Scientist: A tyrosine on a target loop sits between both antibody chains, touched by a heavy-chain leucine and a light-chain tyrosine. It belongs to Cupin, our target: MKVNVDDISGTLVKDNETYVVFDNTTLNKLILSKTILYPEKSTTGHKHPGQEEIYHFVHGHGTIEVDALTQEVSPGSIVLINDGAFHRVHNVSSYENLVFVCIFDGKRDH

The starting antibody Fv is: VH: DVQLQESGPSLVKPSQTLSLTCSVTGDSITNRSWSWIRKFPGNRLEYMGFVNDRGKALYNPSLKSRISITRDTSKNQYYLDLNSVTTEDTATYYCANLHGRYWGQGTLVTVSA VL: DIVLTQSPATLSVTPGNSVSLSCRASQSILDVLHWYQQKSHESPRLLIKYASVRESGIPSRFSGSGSGTDFTLSINSVETEDFGMYFCQQKLVYPLTFGGGTKLEIK

Predicted structure:
Amino acid sequence: MKVNVDDISGTLVKDNETYVVFDNTTLNKLILSKTILYPEKSTTGHKHPGQEEIYHFVHGHGTIEVDALTQEVSPGSIVLINDGAFHRVHNVSSYENLVFVCIFDGKRDH
Amino acid sequence: DVQLQESGPSLVKPSQTLSLTCSVTGDSITNRSWSWIRKFPGNRLEYMGFVNDRGKALYNPSLKSRISITRDTSKNQYYLDLNSVTTEDTATYYCANLHGRYWGQGTLVTVSA
Amino acid sequence: DIVLTQSPATLSVTPGNSVSLSCRASQSILDVLHWYQQKSHESPRLLIKYASVRESGIPSRFSGSGSGTDFTLSINSVETEDFGMYFCQQKLVYPLTFGGGTKLEIK
């Protein structure tokens, strides 16, 4: 199955004043997720023991916090999140969305 | 249930400032981002700008020197001020939340000498 | 500014038939495209968000598809209450922009 970052063929799982999130759960062990993070918003920081994540940024500019390290991200940035690492994404723009795709193992945290 | 209601003058003279109020009930204006949109004669919609949940505003660049969007959290209202209007600013003005689920009824503002 | 071109400008249909409305963006907007309906003397009503997600309370005869630059709103078995204007809007890049609209009218 092929998808594009334009449309990952996912189900809407979050839609609030901070962001919208789509999840594609076609695979058994990996979830493909897409987030549209609104201007000047941040994701909830979290860590998930037993999960690794890959972030791929496709539109906009922002920062990602991974444990004690904060790095700038832009289209084409790929960030590898080790098992159990804290991570949080910040959209630092006042005028455009920050769009990124994630791949993670296991379930979405509840 | 969230409801929005526009209020203000229906007639404004050229070169004056168009001032509109959106009254919000059913939610605190600090919980959402709030927009102004206008519909010109001939059904063209223009997004004018918004004020976010922290009180910061973002404006359409075509209006940036003339537009101000502000809010009063104690009255649960937000405002549009459009300076130096011309007849080309004649339109129906709507308030709406940024996501577009909730809209006011719209108010026609005519700019005429 | 991102230009959204809607076609056709007017679409005449007999109730019970199905129709498709087109929205084309001047550059990719990913899937960040929304559809609104506006009936005479009413405010716009959000139908579809993010190209394909129906807003709560919208009948299942409305569906959206497309991504990138080409988007379609489909109405299966048009009802008399569906006549009016339909607008697309992109929310990826500020300033946010609307299409010019398609008027759906009774044949």

What else makes up the site?

Colleague: That tyrosine is Y95. Loops also supply the acidic D6, E17 and E40, while strands carry D15, K34 and a hydrophobic patch of V20, F22 and I36. Numbering runs sequentially along each chain. Antibody residues are marked heavy or light, and the others are the target's. All structures and outcomes here are model predictions, not measurements.

Scientist: Each mutant is compared with the incumbent, the best design so far. What about heavy R54→K in CDR-H2, where arginine only grazes E40?

Colleague: Predicted affinity is about the same. Lysine finds no steady contact, and heavy L58 shifts from Y95 to S94. The arginine probably contributes little, and the incumbent stays.

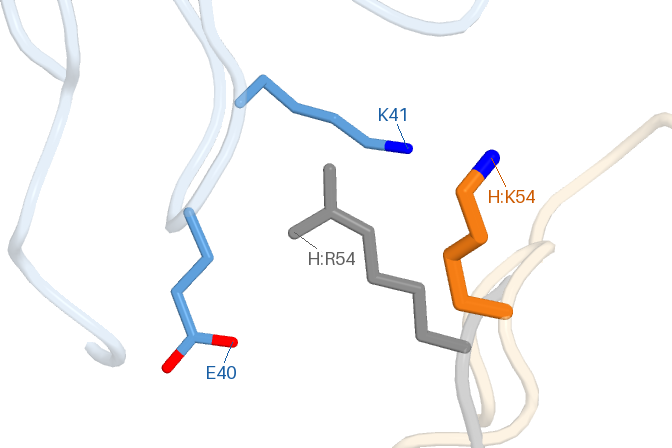
Heavy R54→K near E40 and K41, with the old side chain gray, the new one orange and target residues blue. In every panel, a dashed line is a polar contact in that particular model; a bond that most other predictions lack is treated as absent in the text.

Scientist: Light L30, in CDR-L1, packs against D6 and V99. What does light L30→D do?

Colleague: Computed binding goes down sharply. Aspartate loses V99 and puts a negative charge beside D6, and several contacts elsewhere disappear. Repulsion probably compounds the loss of hydrophobic packing.

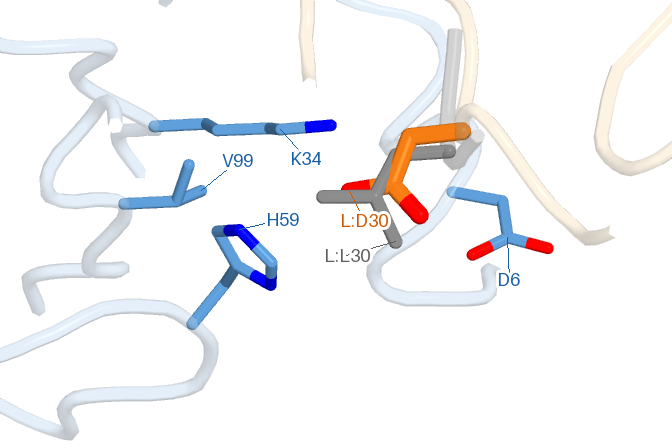
Light L30→D with D6, K34, H59 and V99.

Scientist: And light D31→S? That aspartate lies near D7, forms a salt bridge with K34, and meets D6 through packing and a backbone hydrogen bond.

Colleague: The mutant is a poorer predicted binder. Serine keeps only a hydrogen bond to the D6 backbone. In this background, the lost contacts seem to outweigh any relief from the like charge of D7.

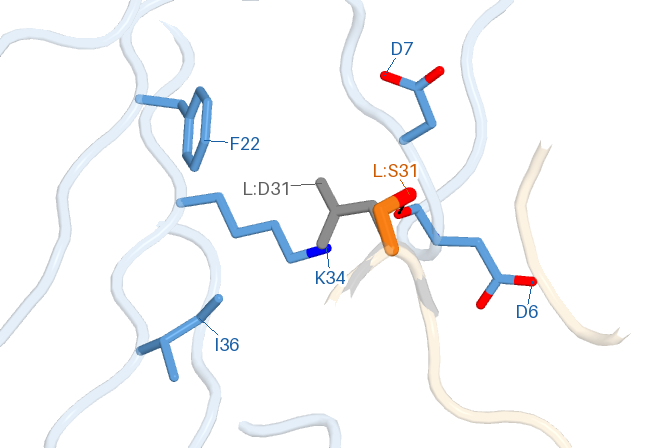
Light D31→S with D6, D7 and K34.

Scientist: Heavy R32, in CDR-H1, rests against E17 and forms a salt bridge with it. How does heavy R32→G fare?

Colleague: Predicted affinity falls. Glycine hardly reaches E17, so both packing and charge pairing go. It may also loosen the loop.

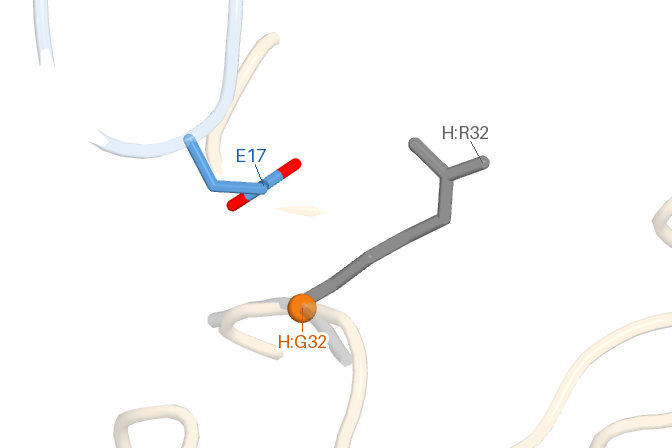
Heavy R32→G beside E17.

Scientist: Light Y50, in CDR-L2, covers V20, F22 and I36 and hydrogen-bonds to Y38. What happens with light Y50→V?

Colleague: The predicted effect is negative. Valine retains only F22, and heavy H99 loses its hydrogen bond to E17. Valine is hydrophobic, but apparently too short to span the patch, and it has no hydroxyl for Y38.

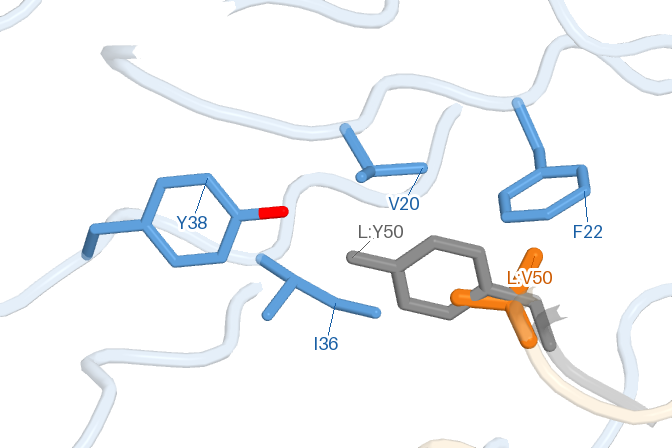
Light Y50→V with V20, F22, I36 and Y38.

Scientist: In CDR-L3, light L92 leans on H59 and makes a backbone hydrogen bond to N97. What about light L92→T?

Colleague: Predicted affinity is much lower. Threonine still touches H59, but the N97 bond goes, as does the backbone bond between light D31 and D6. Branching close to the backbone may disturb how both loops sit.

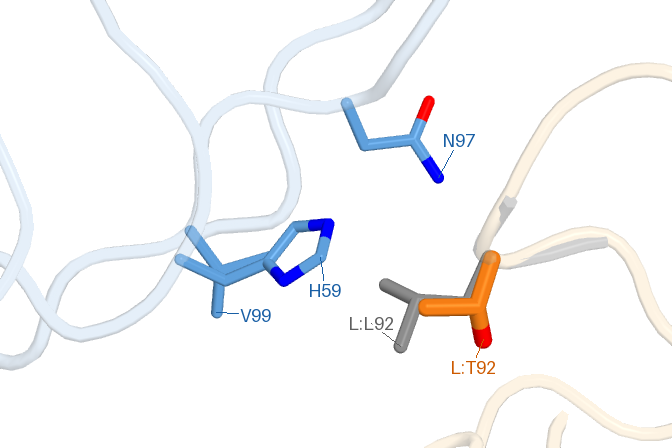
Light L92→T with H59, N97 and V99.

Scientist: Heavy H99, in CDR-H3, hydrogen-bonds to E17 and packs against Y38. Where does heavy H99→K leave us?

Colleague: With a better predicted binder, which becomes the incumbent. Lysine lies along D15, N16 and E17, forms a salt bridge with D15, and hydrogen-bonds to Y38 and the N16 backbone. Heavy R32 loses its salt bridge to E17, but a long, positive side chain seems to suit this acidic stretch well enough to compensate.

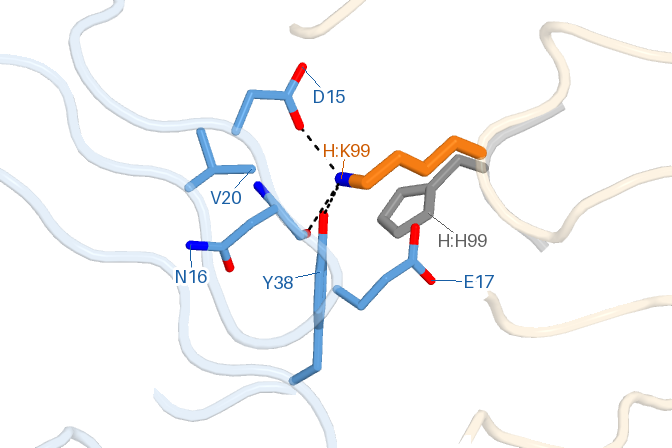
Heavy H99→K with D15, N16, E17 and Y38.

Scientist: Light V93, in CDR-L3, only brushes H59, Y95 and E96. Does light V93→I change anything?

Colleague: Computed binding holds roughly steady, so valine stays. Isoleucine packs against H59, but that extra contact apparently adds little.

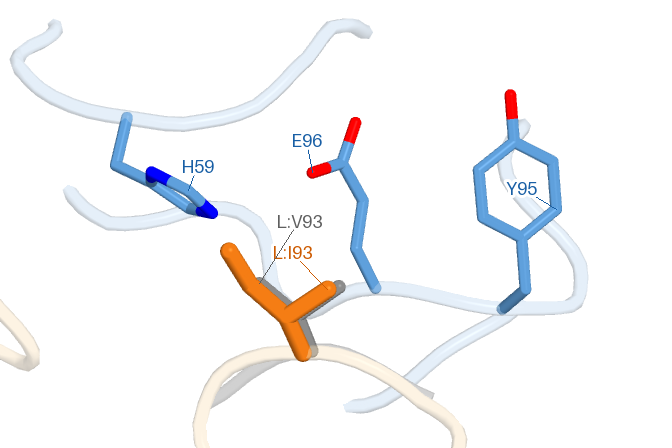
Light V93→I with H59, Y95 and E96.

Scientist: What about light Y50→K, replacing the ring that covers V20, F22 and I36 and bonds to Y38?

Colleague: Predicted affinity falls steeply. No reliable pose emerges, so there are no new contacts to describe. Presumably a charged, flexible chain is a poor substitute for an aromatic ring on a hydrophobic surface.

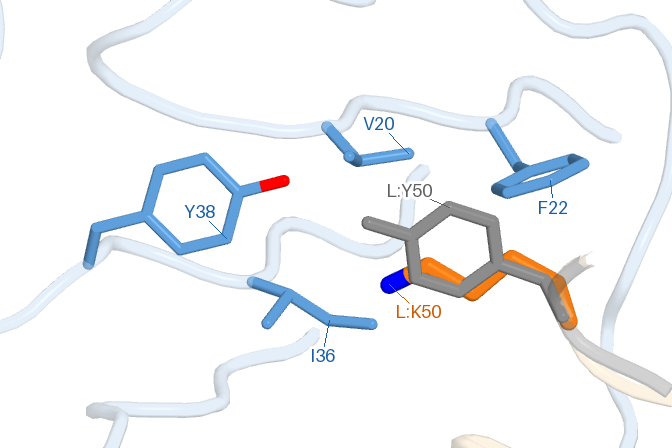
Light Y50→K with V20, F22, I36 and Y38.

Scientist: And light L30→K, where leucine sits against D6 and V99?

Colleague: Computed binding goes down. Lysine forms a salt bridge with D6 and touches H59, but it gives up V99, and light L92 loses its backbone bond to N97. Since both charges lose ground, hydrophobic packing probably matters more here than pairing with D6.

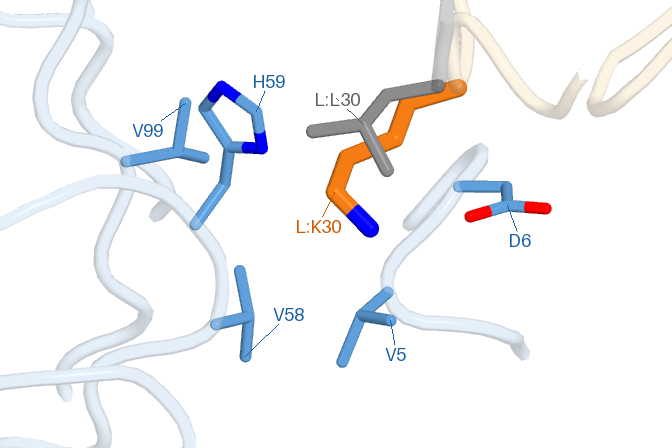
Light L30→K with D6, H59 and V99.

Scientist: Light D31 contacts D6 and pairs with K34, close to D7. How does light D31→L compare?

Colleague: It is a far poorer predicted binder. Leucine keeps the backbone bond to D6 and reaches F22, but loses the K34 pairing and the D6 packing. A bulky hydrophobic group may fit badly among these charged residues.

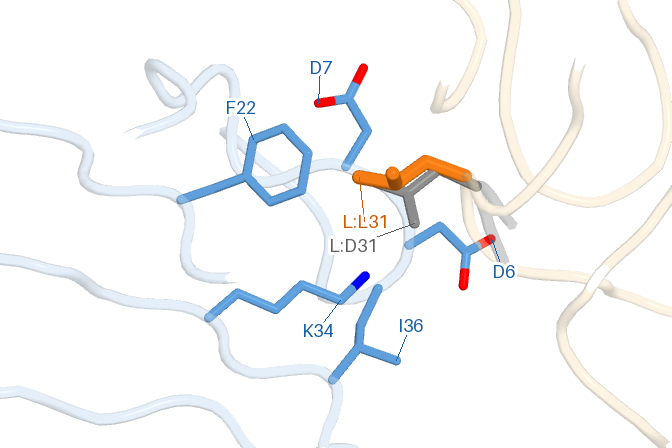
Light D31→L with D6, D7, F22 and K34.

Scientist: Light Y94, in CDR-L3, packs against Y95, and their backbones share a hydrogen bond. What comes of light Y94→H?

Colleague: Predicted affinity rises, and this mutant is the new incumbent. Histidine keeps both contacts, light V93 now packs against Y95, and heavy K99 trades its Y38 hydrogen bond for packing. The smaller ring may let the loop settle, though the contacts don't clearly explain the gain.

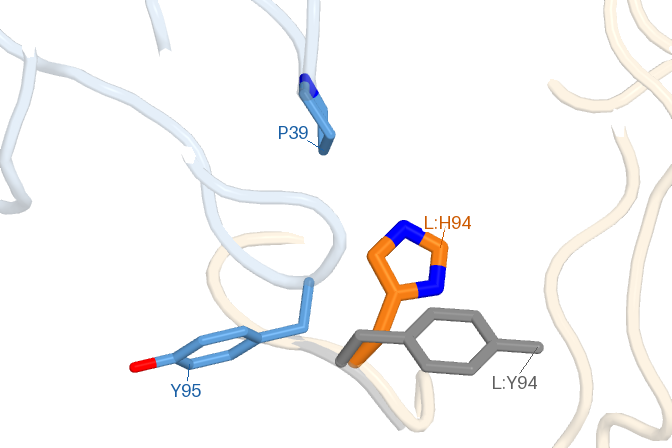
Light Y94→H with P39 and Y95.

Scientist: With light V93 now against Y95 and E96, what does light V93→I do in this background?

Colleague: The predicted effect is again about neutral. Isoleucine keeps E96 and exchanges Y95 for H59, seemingly an even trade, so valine remains.

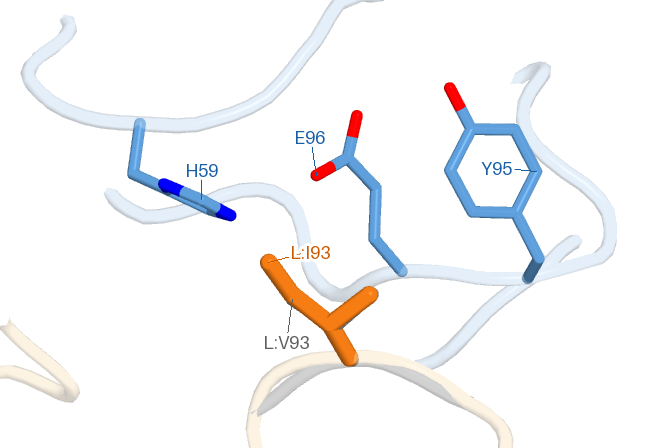
Light V93→I with H59, Y95 and E96.

Scientist: Light V32, in CDR-L1, makes only glancing contact with I36 and N97. What about light V32→D?

Colleague: Computed binding goes up, and the substitution joins the incumbent. Aspartate hydrogen-bonds to N97, although light L92 loses a backbone bond to that residue. Heavy K99 regains its Y38 bond, and heavy L58 packs on Y95 again. The carboxylate probably gives the N97 amide a polar partner that valine cannot.

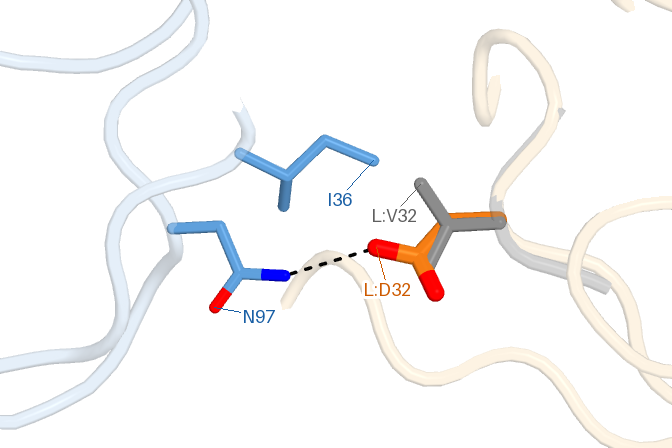
Light V32→D with I36 and N97.

Scientist: Light D31 still packs against D6 and pairs with K34. How does light D31→A fare?

Colleague: Predicted affinity hardly moves, and the incumbent stays. Alanine only skims D6 and K34, so the salt bridge looks dispensable here. The neighboring light D32 might compensate, but serine and leucine appear only in earlier backgrounds, so side chain and context can't be separated.

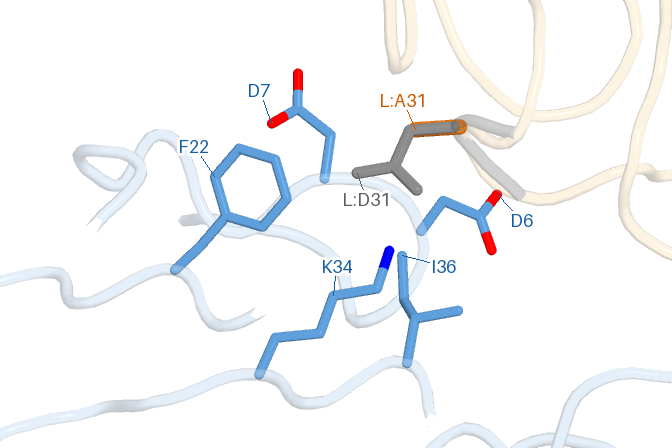
Light D31→A with D6, D7 and K34.

Scientist: And light L30→F, in place of the leucine against D6 and V99?

Colleague: The mutant is a comparable predicted binder and isn't carried forward. Phenylalanine contacts V5, D6, V58 and H59, while V99 is lost and heavy K99 stops packing on N16 and E17. Another large hydrophobic residue seems acceptable, with gains and losses canceling.

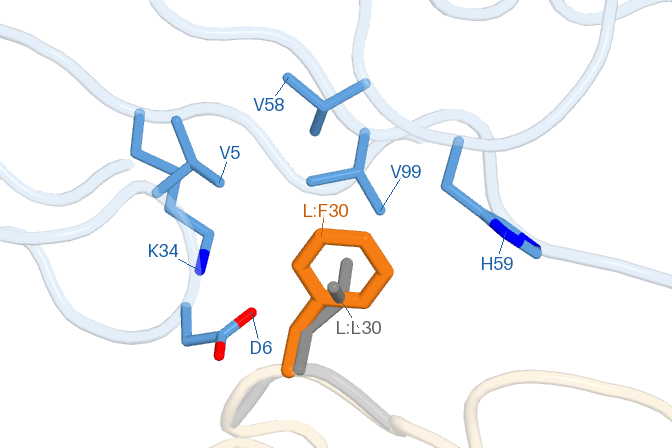
Light L30→F with V5, D6, V58, H59 and V99.

Scientist: Heavy L58, in CDR-H2, rests on Y95. What does heavy L58→V do?

Colleague: Computed binding is essentially unchanged, so leucine stays. Valine leaves Y95 and just grazes S94, and heavy K99 loses its packing on N16 and E17. Those contacts seem to carry little weight.

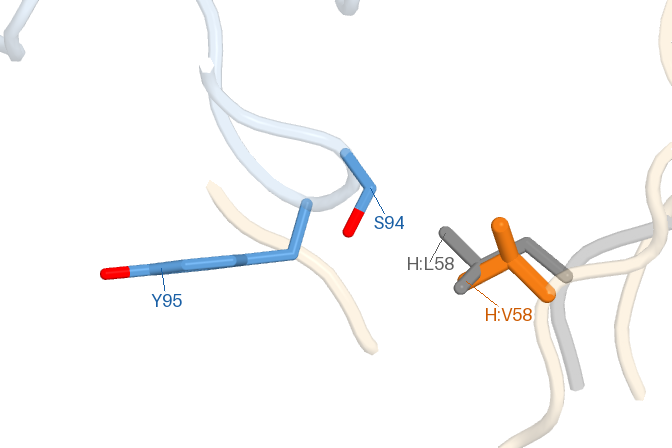
Heavy L58→V with S94 and Y95.

Scientist: Which design comes out best overall?

Colleague: The one with heavy H99→K / light Y94→H / light V32→D. It is a far better predicted binder than the start, and its interface is modelled with confidence. Its sequence is: VH: DVQLQESGPSLVKPSQTLSLTCSVTGDSITNRSWSWIRKFPGNRLEYMGFVNDRGKALYNPSLKSRISITRDTSKNQYYLDLNSVTTEDTATYYCANLKGRYWGQGTLVTVSA VL: DIVLTQSPATLSVTPGNSVSLSCRASQSILDDLHWYQQKSHESPRLLIKYASVRESGIPSRFSGSGSGTDFTLSINSVETEDFGMYFCQQKLVHPLTFGGGTKLEIK

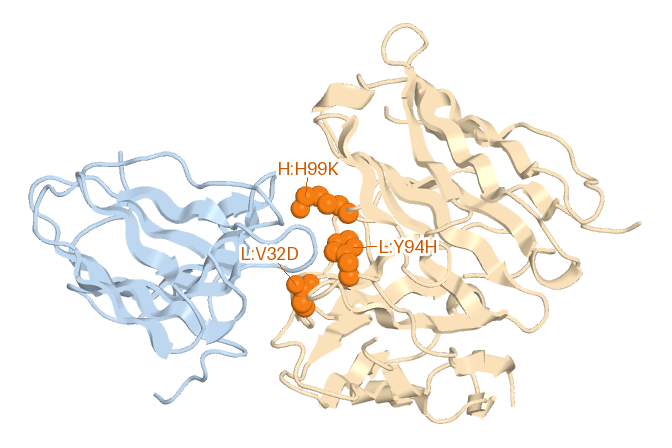
The final complex, with the target pale blue, the binder pale orange and side chains that differ from the start as orange spheres.

Scientist: So what does this target want from a binder?

Colleague: The predictions favor tyrosine at light 50, covering V20, F22 and I36, and a large hydrophobic residue at light 30. Along the acidic stretch from D15 to E17, they favor lysine at heavy 99 and arginine over glycine at heavy 32. Around Y95 and N97, they prefer aspartate at light 32, leucine at light 92 and histidine at light 94. Heavy 54, heavy 58 and light 93 tolerate the conservative substitutions tried.

They argue against either charge at light 30, a small or positively charged residue at light 50, and threonine at light 92. At light 31, aspartate serves, as does alanine in the later background, while serine and especially leucine lower predicted affinity.